A phenylalanine on a target helix, flanked by aliphatic side chains and a rim of lysine and arginine, marks the site considered here. The target is a death domain-containing protein from the sponge Amphimedon queenslandica, and the binder is a helical minibinder of 94 residues.

Target sequence: MATNPEELKRAFDRELNITDFRLVWEKAGVLAGRWDSIGILLGISYKKLYEIESETKTARGCLQKVFDCWLSRNYDYKSHGVPTLRMLCNSIKSNSGGADLALAIEIAKEYAINLTSSGKATTSPVDTSSK

Starting binder: SYEAAFQYFKATYEGIIAKLDKVIAQAQEAAKNGASEARLEELGDTAFSLFVKMMFAHDDIENEELREQEELKALREEIEEKYEEVLRILEEAQ

Structure prediction before any mutation:
């Protein structure tokens, strides 16, 4: 895993959308018990969080709807920012103690790997710095 | 206060630098001794985590004047240089 600083900075600021749902959920789904706190930090309105809670029976389902709402920009993104890996990681690390910081770092690592493998590096089969 | 925040972030960056210096020394020794791929990956992961912690700390600076403060900027540049040094050592060892 050898992501240079400039590639990592670009990965952190790359805009996310609904096609990123699976990767976000795969890593952050363990945080289901804090779905409302994460939703608040991502900028989802209290009204929307209440609607999610009233129509959804499980914390996991609630977090899935929070991420769907966030990645679909169904919130005040002009005030809170468009979806990015940086925004997700900062919402996770601010939520509780050191375990959440470690998860944020793991998510950053996973996205760095995915960007390297799916990027425009079609001419670098011998350059495997993305190990 | 501005001074208290400055001292907090300065100490944070200096702690990351100290840890990166240890990783550099460990990477140099691993490369010299022909360490396993798993060991090299572990060292790279440690350095990666330290660089990301620096980015998170930078994002935590709320005061815009403090965010652009020259001593803190120099410390972030030093962290970046040391992270790149780890990457160079590990790449050459593989």
């Amino acid at each position: 895993m050898a992501t240079n600083p400039e590639e990592l900075k670009r990965a952190f600021d790359r805009e996310l959308n609904i096609t990123d749902f699976r990767l976000v959920w795969e890593k952050a789904g363990v945080l289901a018990g804090r779905w409302d706190s994460i939703g608040i930090l991502l900028g989802i309105s209290y009204k929307k969080l209440y609607e999610i809670e009233s129509e959804t029976k499980t914390a996991r389902g609630c977090l899935q709807k929070v991420f769907d709402c966030w990645l679909s920009r169904n919130y005040d993104y002009k005030s809170h920012g468009v979806p990015t890996l940086r925004m997700l990681c900062n919402s996770i690390k601010s939520n509780s103690g050191g375990a959440d910081l470690a998860l944020a770092i793991e998510i950053a690592k996973e996205y760095a790997i995915n960007l390297t493998s799916s990027g425009k590096a079609t001419t670098s089969p011998v350059d495997t710095s993305s190990k | 206060s501005y001074e208290a925040a400055f001292q907090y972030f300065k100490a944070t960056y200096e702690g990351i630098i100290a840890k990166l210096d240890k990783v550099i020394a460990q990477a140099q020794e691993a490369a010299k001794n022909g360490a396993s791929e798993a060991r090299l990956e572990e060292l790279g992961d440690t350095a990666f985590s330290l660089f990301v912690k620096m980015m998170f700390a930078h994002d935590d600076i709320e005061n815009e004047e403090l965010r652009e403060q020259e001593e803190l900027k120099a410390l972030r540049e030093e962290i970046e240089e040391k992270y790149e040094e780890v990457l160079r050592i590990l790449e050459e060892a593989q």

Every structure, and every gain or loss described, is a computational estimate rather than a measurement. Each round applies script-chosen changes to the baseline, the best binder so far.

## Round 1

F56I/D59E/E80Q/Y83T alters both contacting helices of the binder. On helix 2, Phe56 lies against target Phe12, Cys89, Lys93, Leu101 and Ala104, while Asp59 pairs with target Arg86 and hydrogen-bonds to Asn90. On helix 4, Glu80 pairs with target Lys9, Tyr83 bonds to the Thr3 backbone, and both touch Pro5.

Predicted affinity falls sharply, and no reliable complex emerges. Lost polar links and reduced nonpolar bulk may both contribute.

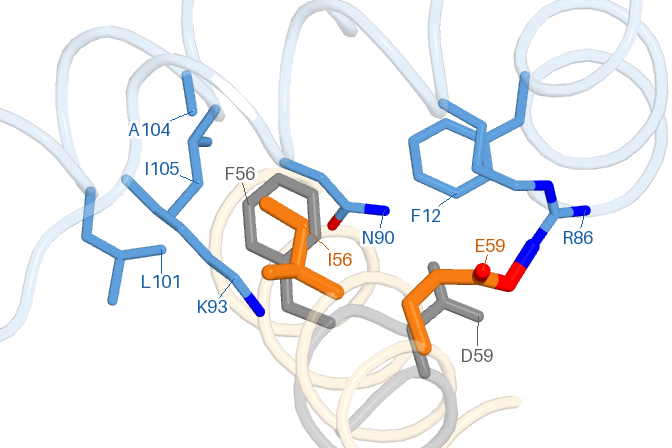
F56I and D59E near target Phe12, Arg86 and Asn90, with old side chains gray, new ones orange and target residues blue. Each close-up shows one of several predicted models, with close polar atoms joined by dashes; a bond that most other predictions lack is treated as absent in the text.

## Round 2

F51V/F56L/D60E changes binder Phe51, which covers target Pro5 and Leu8, Phe56 beside target Phe12, and Asp60, which forms a salt bridge with target Lys93.

The variant is predicted to bind worse. Glu60 keeps the bridge, but Val51 loses target Pro5, Leu56 loses target Leu101 and Ala104, and binder Lys53 leaves target Ile105. Removing both rings together probably thins the hydrophobic contact too much.

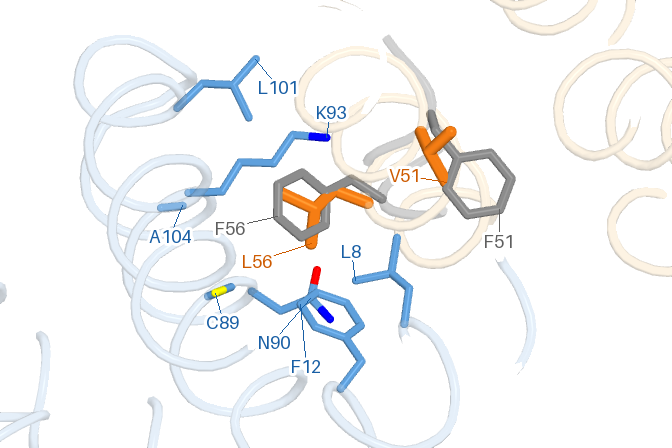
F56L and F51V with target Leu8, Phe12 and Leu101.

## Round 3

F56M/D59I/E84Q replaces the binder's ring beside target Phe12, its aspartate at target Arg86 and Asn90, and Glu84, which rests on target Pro5.

The set is predicted to be very harmful, leaving the binder's placement uncertain. Isoleucine cannot reproduce the aspartate's polar bonds, which is one plausible cause.

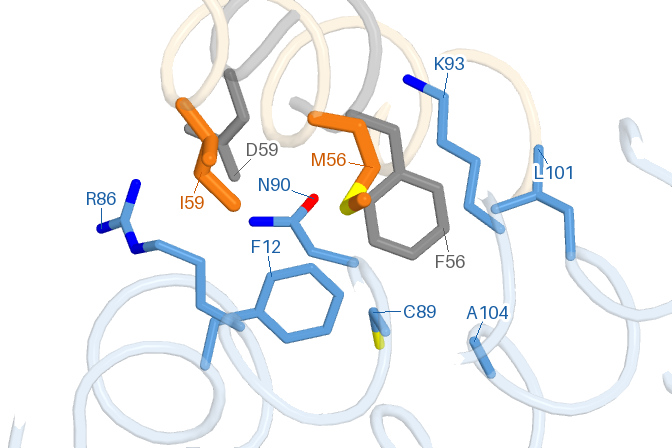
F56M and D59I with target Phe12, Arg86 and Asn90.

## Round 4

Y8A/F56L/E84V removes binder Tyr8, a helix 1 residue without lasting target contact, along with Phe56 at target Phe12 and Glu84 at target Pro5.

Predicted affinity rises, and this design becomes the baseline. Leu56 retains target Phe12, Cys89 and Lys93 and adds a backbone hydrogen bond to Lys93. Val84 stays on target Pro5, though binder Lys53 and Met55 lose target Ile105 and Lys9, respectively. Valine may suit the nonpolar proline ring better than glutamate does. F56L also appears in the weaker variant of round 2, so it cannot take the credit alone.

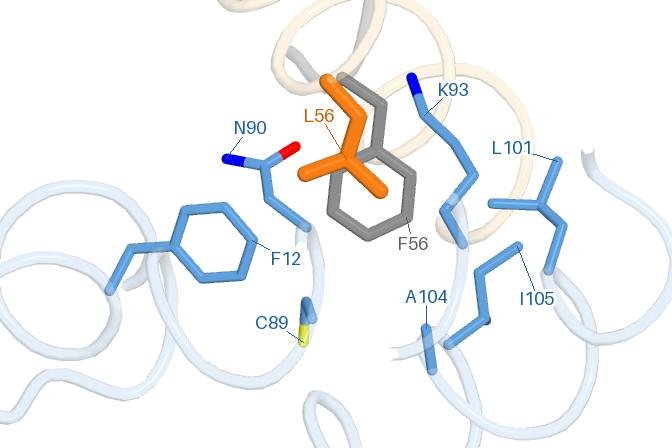
F56L among target Phe12, Cys89 and Lys93.

## Round 5

E41D/K53H/L56A acts along binder helix 2, where Glu41 grazes target Met1, Lys53 lies on target Leu101, and Leu56 meets target Phe12, Cys89 and Lys93.

The modelled interaction gets much weaker, with no dependable bound arrangement. Alanine is probably too small to fill the leucine's space, although its effect is not isolated.

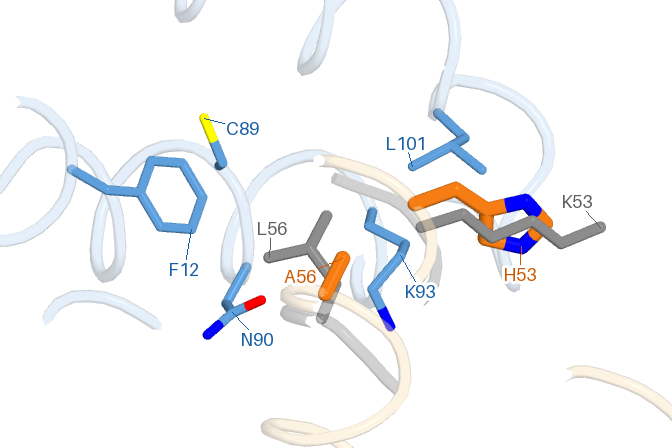
L56A and K53H with target Phe12, Lys93 and Leu101.

## Round 6

L56A/E80S/V84I shortens binder Leu56, next to target Phe12, and alters Glu80 and Val84, both on target Pro5. Glu80 also pairs with target Lys9 while sitting near the like-charged Glu6.

Predicted affinity is far lower, and the complex is unresolved. Alanine at 56 is again a suspect, as is the removal of a salt bridge.

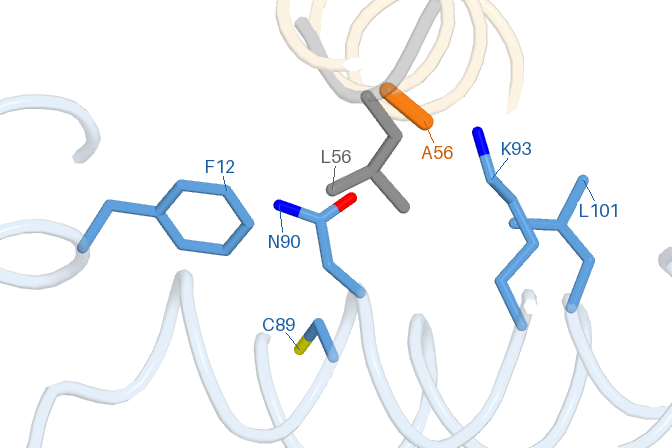
L56A laid onto the earlier design's pose, near target Phe12, Cys89 and Lys93.

## Round 7

M55I/D59E/V84T changes binder Met55, against target Leu8 and Phe12; Asp59, at target Arg86 and Asn90; and Val84, on target Pro5.

This design is predicted to bind much worse. Ile55 keeps its partners, and Glu59 still pairs with target Arg86 but loses the hydrogen bond to Asn90. Thr84 only brushes target Pro5, and binder Leu56 loses target Phe12. Side-chain length and shape seem to matter even when charge is conserved.

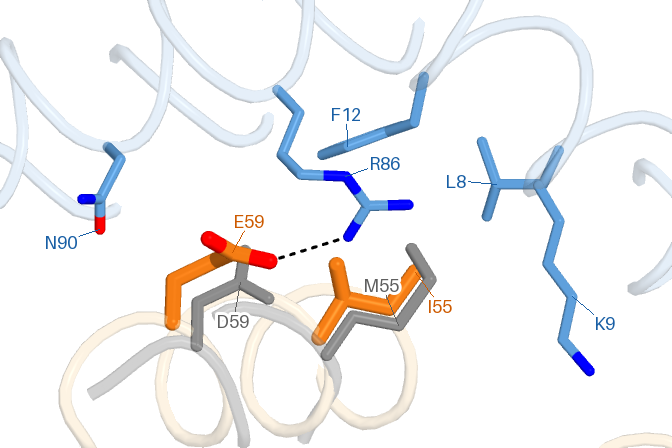
D59E and M55I with target Leu8, Phe12, Arg86 and Asn90.

## Round 8

E41A/E80F/V84F trims binder Glu41, in marginal contact with target Met1, and puts rings at the helix 4 positions beside target Pro5, where Glu80 also reaches target Lys9.

Predicted affinity drops steeply, and no trustworthy structure results. The rings may crowd the proline, and neither offers the lysine a countercharge.

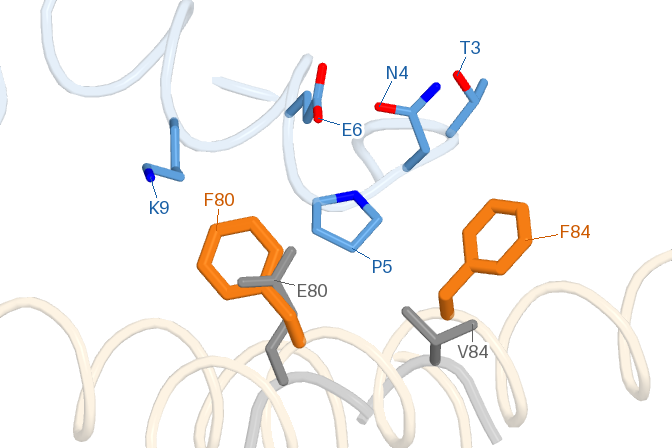
E80F and V84F near target Pro5, Glu6 and Lys9.

## Round 9

D45W/A57E/D59E/E80L alters binder Asp45, Asp59 and Glu80, the respective partners of target Lys109, Arg86 and Lys9. Binder Ala57 only skims target Lys93.

The combination is predicted to be strongly harmful, and its contacts cannot be assigned. Replacing acids with hydrophobic groups probably leaves the target's lysines unpaired.

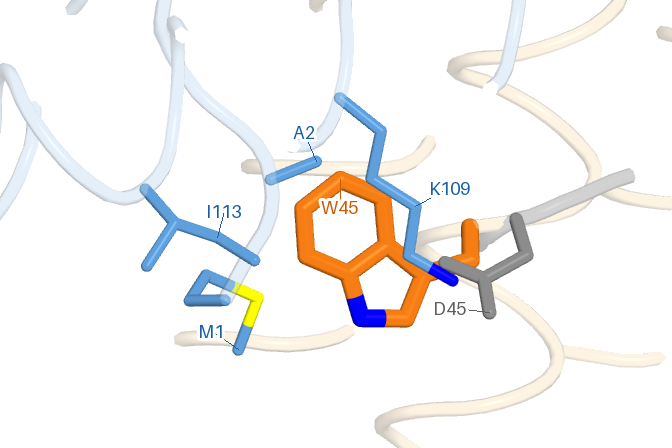
D45W near target Met1, Lys109 and Ile113.

## Round 10

I16Y/K19G/K22Q/E81K changes binder Ile16, Lys19 and Lys22 on helix 1 and Glu81 on helix 4. None touches the target consistently.

The modelled interaction gets stronger, and all four changes are carried forward. The new residues also make no lasting contact, although binder Lys53 regains target Ile105. An indirect effect on the helices is possible, but the contacts do not clearly explain the gain.

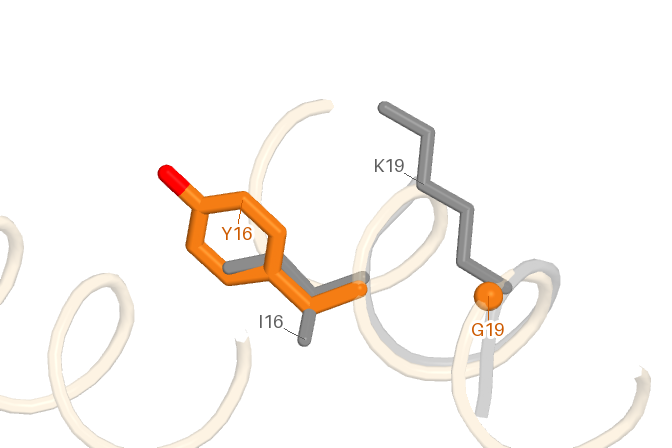
I16Y and K19G, with no target residue close enough to draw.

## Round 11

V52A/K53Q/A57Y changes binder Val52, on target Ile105; Lys53, across target Leu101 and Ile105; and Ala57, just reaching target Lys93.

Predicted affinity is lower. Gln53 and Tyr57 keep their predecessors' contacts, and binder Met55 gains target Lys9. However, Ala52 only grazes target Leu8 and Ile105, and binder Ser49 loses Ile105. Poorer coverage of that isoleucine is a likely cause.

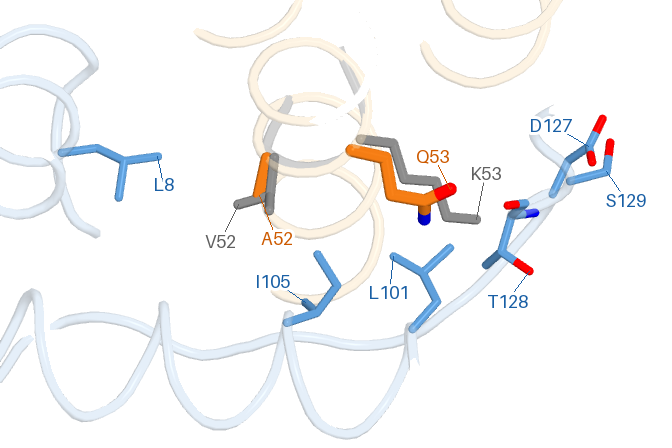
K53Q and V52A near target Leu8, Leu101 and Ile105, with the old binder laid onto the new pose.

## Round 12

L56R/A57G/D59S/E80N replaces binder Leu56 at target Phe12, Ala57 near target Lys93, and the acids paired with target Arg86 and Lys9.

The variant is predicted to bind far worse and has no well-defined position on the target. Arginine brings positive charge to a nonpolar patch with basic neighbours, the acids are gone, and glycine can destabilize a helix; any of these could contribute.

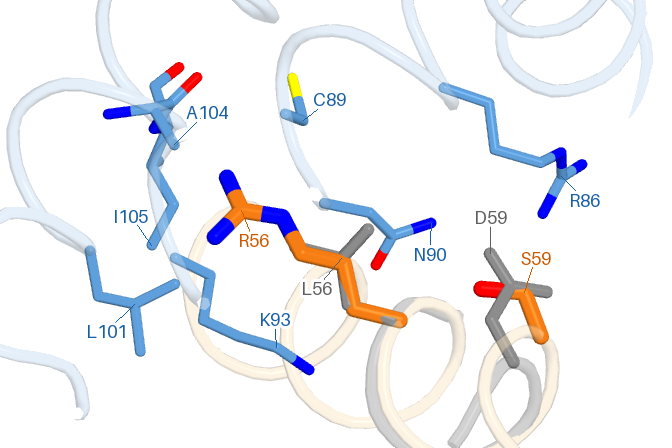
L56R and D59S laid onto the earlier design's pose, near target Arg86, Asn90 and Lys93.

## Round 13

F51Y/D60E/Q69N changes binder Phe51, over target Pro5 and Leu8; Asp60, paired with target Lys93; and Gln69, a loop residue without lasting contact.

The set is predicted to be helpful and enters the baseline. Tyr51 and Glu60 preserve those contacts. Binder Glu80 is no longer close to target Glu6, while Leu56 loses its backbone bond to target Lys93. Reduced repulsion may help. D60E also occurs in round 2, but here position 51 keeps a ring, which may be part of the difference.

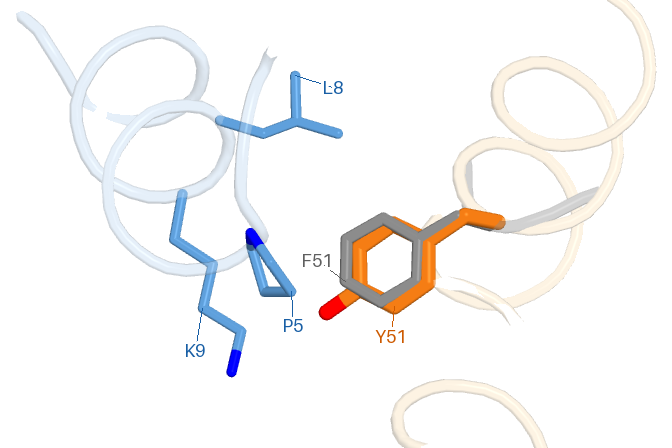
F51Y with target Pro5, Leu8 and Lys9.

## Round 14

D45L/D59G/E60L/E80D changes the binder acids that pair with target Lys109, Arg86, Lys93 and Lys9, in that order.

Predicted affinity falls greatly, and no credible complex remains. Only position 80 stays acidic, with a shorter reach, so the charge match to the basic rim is probably largely lost.

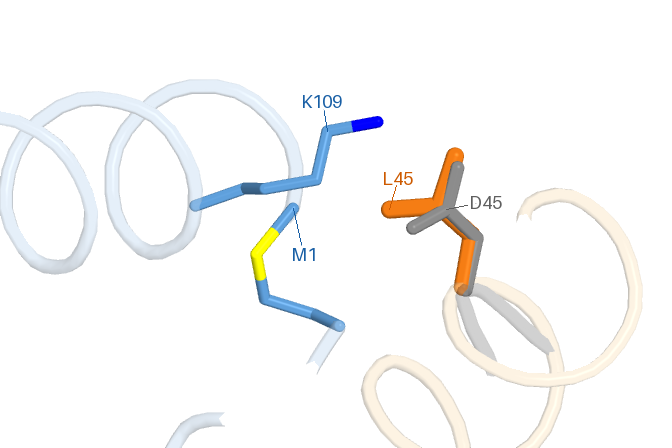
D45L laid onto the earlier design's pose, beside target Met1 and Lys109.

## Round 15

F48I/S49T/L56F/E60F includes binder Phe48, which spans target Met1, Leu8, Ile105, Ala108 and Lys109. Binder Ser49 touches target Ile105, Leu56 meets target Phe12, Cys89 and Lys93, and Glu60 pairs with that lysine.

The modelled interaction gets far weaker. Ile48 keeps only target Leu8 and Lys109, and Phe60 lies against target Asn90 and Lys93 without a salt bridge. These losses apparently outweigh a hydrogen bond from Thr49 to target Lys109 and the reach of Phe56 to target Leu101, Ala104 and Ile105.

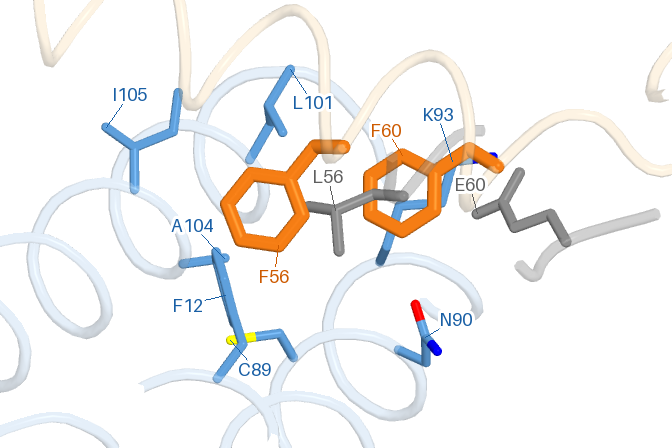
L56F and E60F with target Phe12, Asn90, Lys93 and Leu101.

## Round 16

D45H/Y51F/L87H changes binder Asp45, paired with target Lys109; Tyr51, over target Pro5 and Leu8; and Leu87, on target Ala2.

Predicted affinity is much lower. His45 touches target Lys109 and hydrogen-bonds to Glu106, but the salt bridge is gone. Phe51 keeps its contacts, His87 shifts to target Thr3, and binder Glu80 again approaches target Glu6. Less favorable electrostatics may explain the loss.

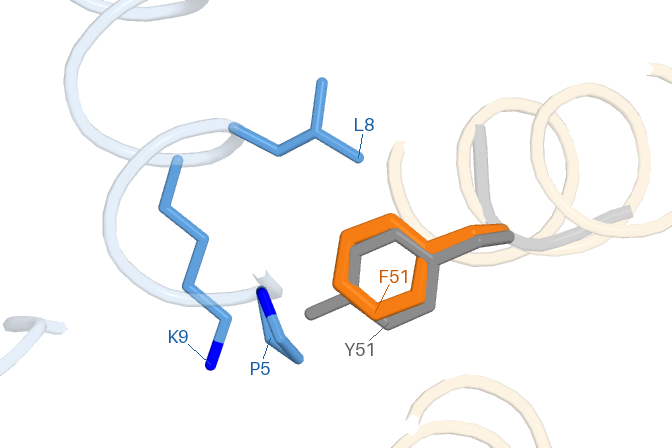
Y51F with target Pro5, Leu8 and Lys9.

## What the predictions favor

The best design comes from round 13 and is predicted to bind far better than the start. It carries Y8A/I16Y/K19G/K22Q/F51Y/F56L/D60E/Q69N/E81K/E84V.

Final binder: SYEAAFQAFKATYEGYIAGLDQVIAQAQEAAKNGASEARLEELGDTAFSLYVKMMLAHDEIENEELRENEELKALREEIEKKYVEVLRILEEAQ

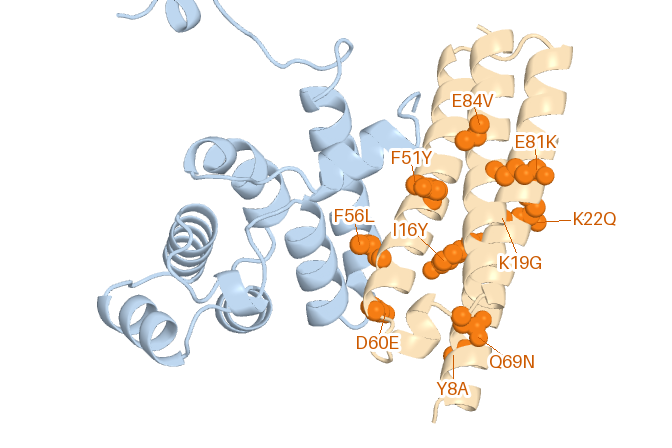
The final complex, with the target pale blue, the binder pale orange and side chains that differ from the start as orange spheres.

Because every round combines changes, preferences at single positions are inferences. On binder helix 2, the predictions favor a substantial hydrophobic face: Phe48 reaching from target Met1 to Lys109, an aromatic residue at 51 over target Pro5 and Leu8, Val52 on target Ile105, and Met55 and Leu56 against target Phe12. On helix 4, they favor Tyr83 bonded to the target's Thr3 backbone, a compact nonpolar residue at 84 on target Pro5, and Leu87 on target Ala2.

Around this face, they favor binder acids matched to the target's basic rim: Asp45 with Lys109, Asp59 with Arg86 and Asn90, glutamate or aspartate at 60 with Lys93, and Glu80 with Lys9. Every variant that alters position 45, 59 or 80 is predicted to bind far worse, even when that position stays acidic. The predictions argue against removing these charges, shrinking the side chains at 48, 51 or 52, placing a tiny or charged residue at 56, or adding bulky rings at 80 and 84.